# Fitting a nanobody to the helical face of an HdeA/HdeB family protein

A binder at this site has to cover hydrophobic side chains while accommodating the acidic and basic groups beside them. Burying the former is generally favorable, whereas burying a charge without a partner is costly. The target is an HdeA/HdeB family protein from Alphaproteobacteria, the site is mostly helical, and the binder is a nanobody. Every structure and effect described here is predicted, and none is measured.

Target sequence: MKLVIAICCTTMLVTCQEAAAATPALSAVDFSTMSCEQFWQRTPASDRGPFLFWLSGYFGHKKSSPVLDPASFTEKTKALADYCAKQPGDNVLSAAEKAFSD

Starting nanobody: QWQLVESGGGLVQAGGSLRLSCTASGFTGDPLTTGWYRQTAGNEREWVAFISWGGTTSYADSVKGRFTISRDNAKNTVYLQMNSLKPEDTAVYYCAADVIYVRRGLIQFAEYWGQGTPVTVSS

Predicted complex (target, then binder):
């Protein structure tokens, strides 16, 4: 019996997960310097949702709207994802402005 | 809940081709994005390809021109066609999806990962 196989079967050693889920540094996030690729491909999933809510609120404030409409938010988020796939080098703040400002 | 299952990995000679499949099951919510990632032993997982809900695709430079991501909505499946494979493409390939959905008036996000499918490219 080879213990090596048991180690390989320790998919629980999804230790790879730990690296991928590394705690972000205590630093500010500046969306004006973040690219679409960084946002969608390199940001942990746990941060993307909160970032999307933040961006939606940021542009909602600029148009004096405190309303969060789930259907509208979902549609705009899909549009942002599609835009960012097309323009991965573009600034995500500018992309979000287009998606969330109507 | 969404469940992603990869298939199509295996052993192939350099210059050869493979098609990976990522089939989603469970239910509902919309995939904002679906992507392929790969990981070699001792290294961080790296992004390979990306497809948005609207079908727009994007690729890492290392695979551009050789790999093609596509989607079949009728089968809830995303494909990665890998052509002109090199030994450097040897890795475990994972698919992942960002999903958005609304439940009881709440907007929810979830990220789902498959368990991975190994690809070995021999010289």
């Amino acid at each position: 019996m080879k213990l090596v196989i048991a180690i390989c079967c320790t998919t629980m050693l999804v230790t790879c997960q730990e690296a991928a889920a590394a705690t972000p540094a205590l630093s500010a996030v500046d969306f004006s310097t973040m690219s679409c690729e960084q946002f969608w491909q390199r940001t942990p999933a746990s941060d993307r949702g909160p970032f999307l809510f933040w961006l939606s609120g940021y542009f909602g404030h600029k148009k004096s709207s405190p309303v969060l409409d789930p259907a509208s938010f979902t549609e705009k988020t899909k549009a942002l994802a599609d835009y960012c796939a097309k323009q991965p080098g573009d600034n995500v703040l500018s992309a979000a402005e287009k998606a969330f400002s109507d | 809940q969404w469940q992603l299952v990869e298939s199509g990995g295996g052993l192939v000679q350099a210059g050869g081709s493979l098609r990976l499949s990522c089939t989603a099951s469970g239910f509902t919510g919309d995939p904002l994005t679906t992507g392929w990632y790969r990981q070699t032993a001792g290294n961080e997982r790296e992004w390979v390809a990306f497809i948005s809900w609207g079908g727009t695709t994007s690729y890492a430079d290392s695979v551009k021109g050789r790999f093609t991501i596509s989607r079949d909505n009728a089968k809830n499946t995303v494909y990665l066609q890998m052509n002109s494979l090199k030994p450097e493409d040897t890795a475990v390939y994972y698919c992942a999806a960002d999903v958005i959905y609304v439940r009881r008036g709440l907007i929810q996000f979830a990220e789902y990962w498959g368990q991975g499918t190994p690809v070995t490219v021999s010289s």

Each variant carries one replacement and is compared with its parent, the best design so far. A replacement is carried forward only if it improves on that parent.

## CDR3 and CDR2 at the margins of the site

The first replacement is glutamate 111 to isoleucine, in the binder's CDR3 loop. The glutamate rests against target Ala45 and forms a salt bridge with target Arg48. Predicted binding is unchanged. Ile111 keeps the Ala45 contact but gives up the bridge, and binder Thr33 loses contact with target Trp40. This bridge seems dispensable, perhaps because binder Asp98 also pairs with Arg48.

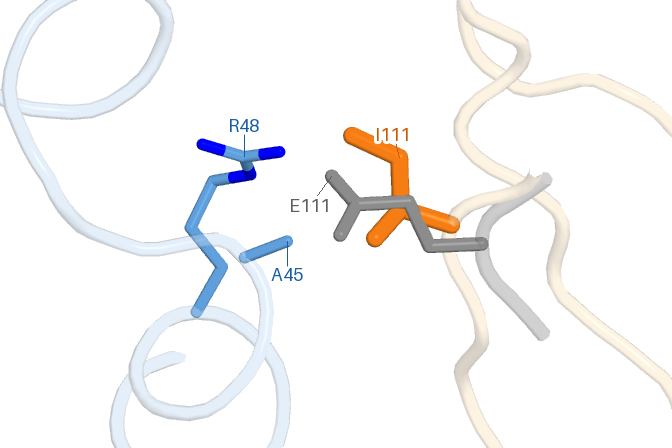
Glutamate 111 to isoleucine near target Ala45 and Arg48, with the old binder overlaid on the new pose, the old side chain gray, the new one orange and target residues blue. The close-ups each come from a single predicted structure, whose polar contacts are dashed; only those that persist from model to model count as bonds in the text.

In CDR2, serine 58 to lysine lengthens a side chain that only grazes target Ala85 and Pro88. The variant is predicted to bind worse. Its pose is too uncertain to assign contacts, so the cause remains open.

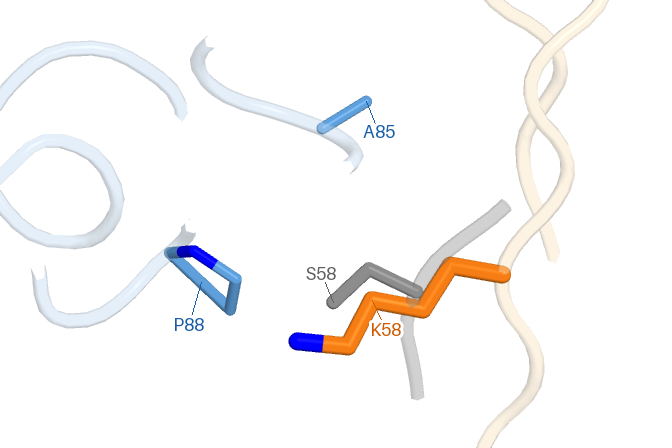
Serine 58 to lysine, with target Ala85 and Pro88.

Serine 58 to arginine puts a different cation at the same lightly engaged position. This is predicted to be neutral. Arg58 lies against Ala85 and Pro88, and the backbone at binder Trp53 and Gly54 gains hydrogen bonds to target Asp82. Meanwhile, hydrogen bonds from Trp53 to the target Lys78 backbone and from binder Thr56 to Asp82 disappear, as does the Thr33 contact with Trp40. Gains and losses may cancel, and positive charge alone seems not to explain the lysine result.

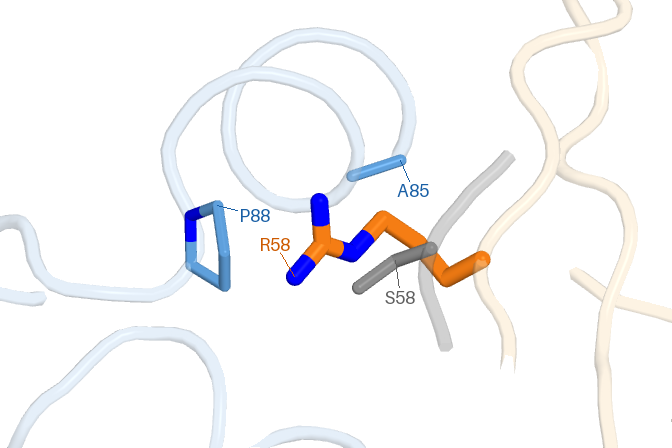
Serine 58 to arginine, with target Ala85 and Pro88.

Glutamate 111 to tryptophan exchanges the acid beside target Ala45 and Arg48 for a large aromatic ring. Predicted binding stays about level. Trp111 touches both residues, while binder Gly54 gains a backbone hydrogen bond to Asp82 and Trp53 loses its bond to the Lys78 backbone. Since acidic, aliphatic and aromatic side chains fare alike, position 111 appears permissive.

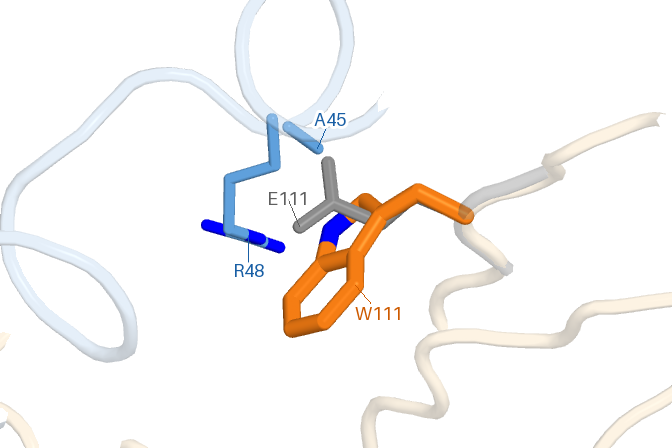
Glutamate 111 to tryptophan, beside target Ala45 and Arg48.

## Along the helix from Phe73 to Lys86

Threonine 56 to serine removes a methyl group from a CDR2 residue that hydrogen-bonds to target Asp82 and contacts Ala85 and Lys86. The replacement is predicted to be beneficial, and this variant becomes the parent. Ser56 sits against Asp82 and Lys86, without the hydrogen bond in this model. Binder Ser52 gains contact with target Ala81, and Trp53 loses its bond to the Lys78 backbone. Removing the β-branch may let the loop settle more comfortably on the helix.

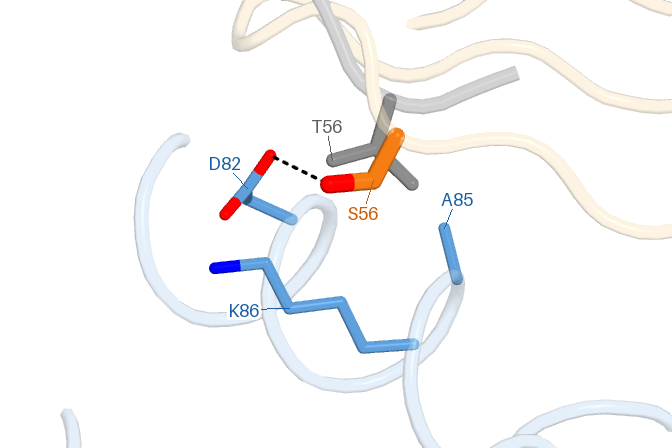
Threonine 56 to serine, with target Asp82, Ala85 and Lys86.

Isoleucine 100 to glutamine introduces an amide where CDR3 meets target Phe73 and Thr74. The predicted effect is neutral. Gln100 leaves Phe73, stays against Thr74, and hydrogen-bonds to the Thr74 backbone and to target Thr77. The new bonds plausibly just repay the lost hydrophobic contact and the cost of stripping water from the amide.

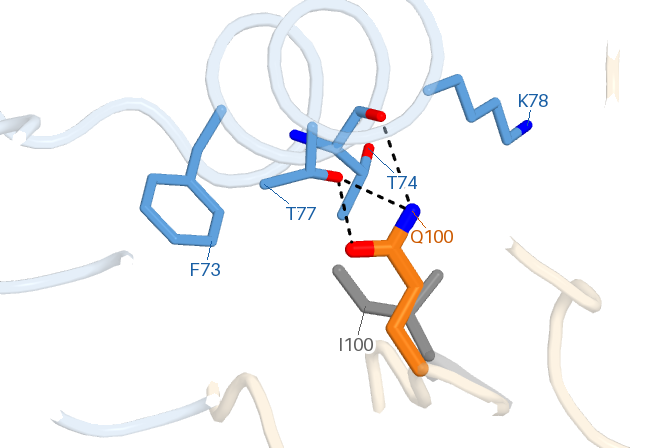
Isoleucine 100 to glutamine, with target Phe73, Thr74, Thr77 and Lys78.

Serine 56 to asparagine enlarges the residue now touching target Asp82 and Lys86. The variant matches its parent in silico, so serine stays. Asn56 contacts Ala85 and Lys86, as threonine does. Serine and asparagine both lack a β-branch, which suggests that shape matters more here than size.

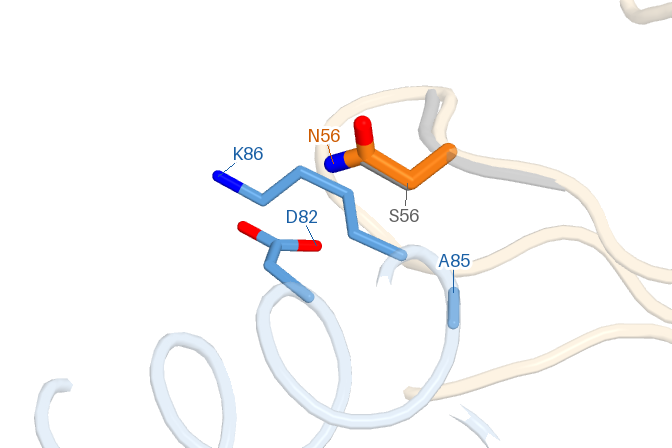
Serine 56 to asparagine, with target Asp82, Ala85 and Lys86.

## Around the aromatic side chains

In CDR1, threonine 33 to serine trims a residue that leans on target Trp40. Predicted binding is unchanged. Ser33 has no persistent target contact, so the threonine's contact probably contributes little.

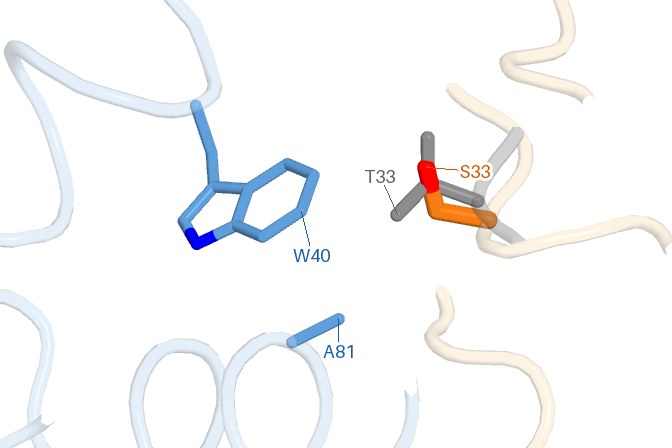
Threonine 33 to serine, with target Trp40 and Ala81.

Tryptophan 53 to tyrosine shrinks the CDR2 ring lying against target Lys78. The variant is predicted to bind about as well as its parent. Tyr53 preserves the contact, and either ring presumably offers enough surface for the lysine's hydrocarbon chain.

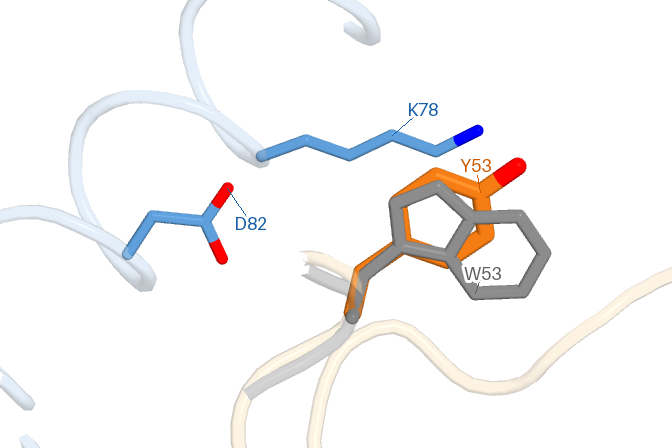
Tryptophan 53 to tyrosine, near target Lys78 and Asp82.

Tyrosine 112 to valine alters a CDR3 residue with no lasting partner on the target. The replacement is predicted to be neutral. Val112 is similarly unengaged, although binder Ile100 gains target Thr77, and binder Phe109 trades target Phe53 and Phe73 for Arg48. CDR3 may have alternative packing arrangements of similar value.

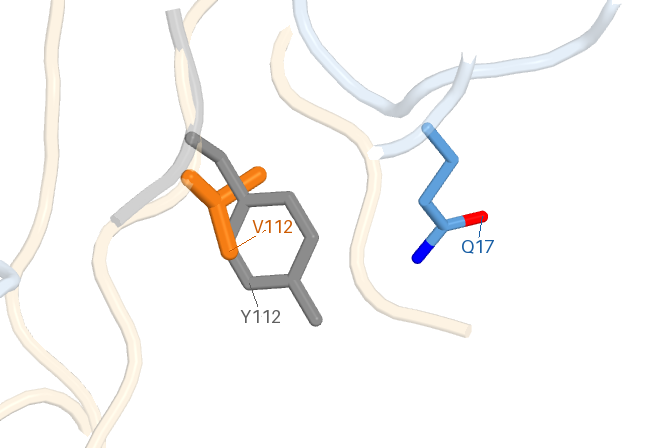
Tyrosine 112 to valine, with target Gln17.

## Loop contacts at Asp82 and Pro70

Serine 52 to isoleucine places a branched hydrocarbon where CDR2 touches target Ala81 and Asp82 and hydrogen-bonds to the latter. Predicted binding is sharply reduced. No reliable pose emerges, so the reason must be inferred: isoleucine cannot replace the hydroxyl's bond, and its bulk may crowd the helix and shield the carboxylate from water.

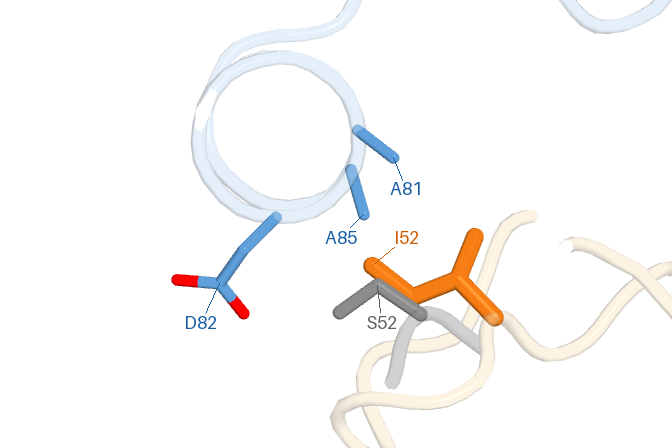
Serine 52 to isoleucine, with target Ala81, Asp82 and Ala85.

Valine 102 to leucine extends the CDR3 side chain resting on target Pro70. This is predicted neither to stabilize nor to destabilize the complex. Leu102 still meets Pro70, Ile100 gains Thr77, and binder Asp30 loses its packing against target Lys78. Either aliphatic residue seems adequate for the proline ring.

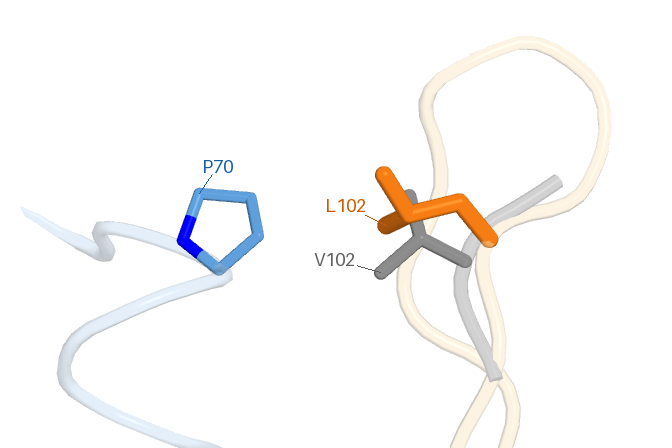
Valine 102 to leucine, beside target Pro70.

## CDR1 and the CDR2 turn

Aspartate 30 to glutamate lengthens a CDR1 acid that lies against target Lys78 and forms a salt bridge with it. Predicted binding is essentially the same. Glu30 holds no consistent target contact. The ion pair may be worth little because water competes well for both charges.

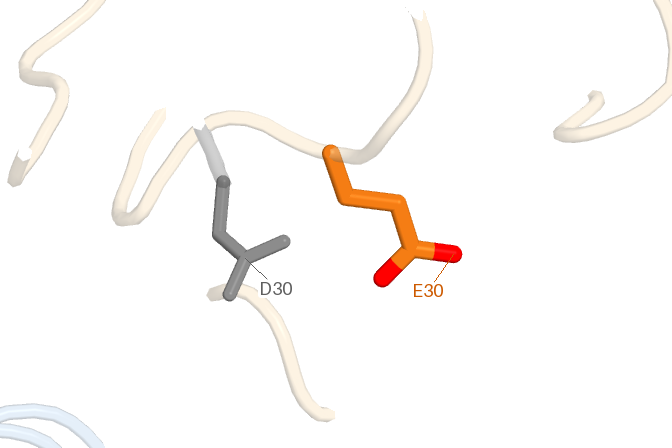
Aspartate 30 to glutamate, with the old binder overlaid on the new pose and no target residue near enough to draw.

Glycine 55 to phenylalanine adds a ring where CDR2 only brushes target Asp82. The outcome is neutral in silico. Phe55 finds no regular partner on the target and probably remains outside the interface.

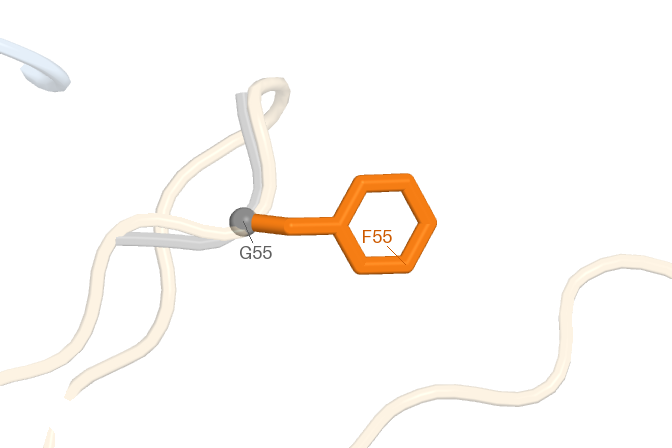
Glycine 55 to phenylalanine, with no target residue close enough to show.

Glycine 54 to glutamate adds an acid at the neighboring position, which also has only a glancing contact with target Asp82. The variant outperforms its parent in silico and takes its place. Glu54 packs against Asp82, and Ser52 loses Ala81. In CDR3, Ile100 gains Thr77, while Phe109 exchanges Phe53 and Phe73 for Arg48.

These contacts do not readily explain the gain. Neighboring carboxylates ordinarily repel, and the same CDR3 shifts accompany the neutral Val112 variant. One possibility is that replacing a flexible glycine steadies the loop.

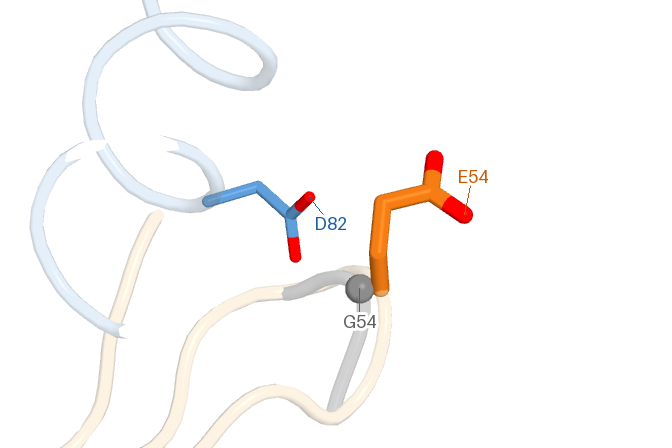
Glycine 54 to glutamate, beside target Asp82.

Leucine 32 to isoleucine moves the branch point of a CDR1 side chain that contacts target Thr77 and Lys78. The replacement is predicted to stabilize the complex and is kept. Ile32 has the same partners, so the contacts alone give no reason. A closer fit or a more restricted loop conformation could account for the difference.

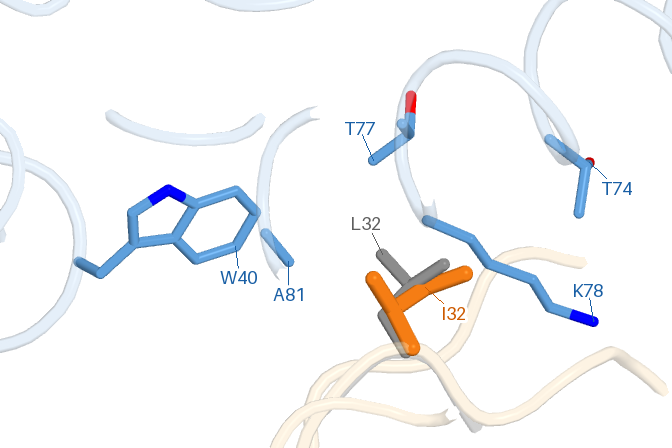
Leucine 32 to isoleucine, with target Trp40, Thr74, Thr77, Lys78 and Ala81.

## The interface as a whole

The best design combines threonine 56 to serine, glycine 54 to glutamate and leucine 32 to isoleucine. It is predicted to bind far better than the starting nanobody, and its interface is modelled with confidence.

Final nanobody: QWQLVESGGGLVQAGGSLRLSCTASGFTGDPITTGWYRQTAGNEREWVAFISWEGSTSYADSVKGRFTISRDNAKNTVYLQMNSLKPEDTAVYYCAADVIYVRRGLIQFAEYWGQGTPVTVSS

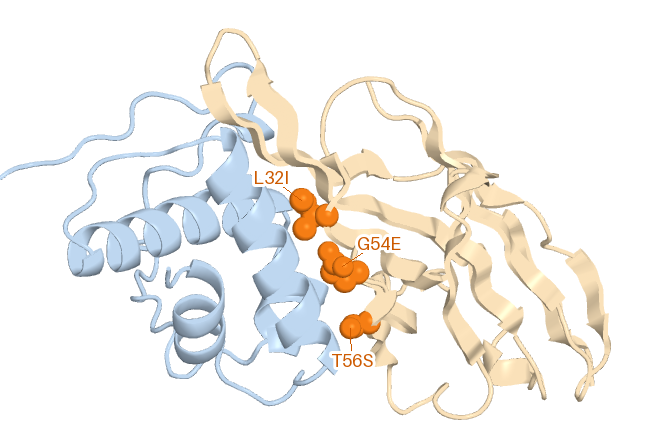
The final complex, with the target pale blue, the binder pale orange and side chains that differ from the start as orange spheres.

The predictions favor a close fit of CDR1 and CDR2 to the target helix bearing Thr77, Lys78 and Asp82. On the binder, this means isoleucine over leucine at 32, a small hydrogen-bonding serine at 52, and glutamate over glycine at 54. Tryptophan or tyrosine serves at 53. Position 56 prefers serine or asparagine to threonine, and Ser56 does hydrogen-bond to Asp82 in the final model.

CDR3 supplies hydrophobic cover. Binder Ile107 meets target Phe53, Leu68, Pro70 and Phe73, supported by Ile100 and Val102, which tolerate glutamine and leucine respectively. Binder Phe109 covers target Arg48, Gly49 and Leu52, and Asp98 pairs with Arg48. Outside this loop, binder Trp47 and Phe50 meet target Gln41, with Phe50 also reaching Trp40 and Ala85. Positions 47, 50, 98, 107 and 109 are not varied, so the case for keeping them rests on modelled contacts alone.

The predictions give little weight to the salt bridges at 30 and 111 taken singly, or to added bulk at 55 and 111. They disfavor lysine at 58 and, most strongly, the bulky, nonpolar isoleucine at 52, where serine offers target Asp82 a hydrogen bond.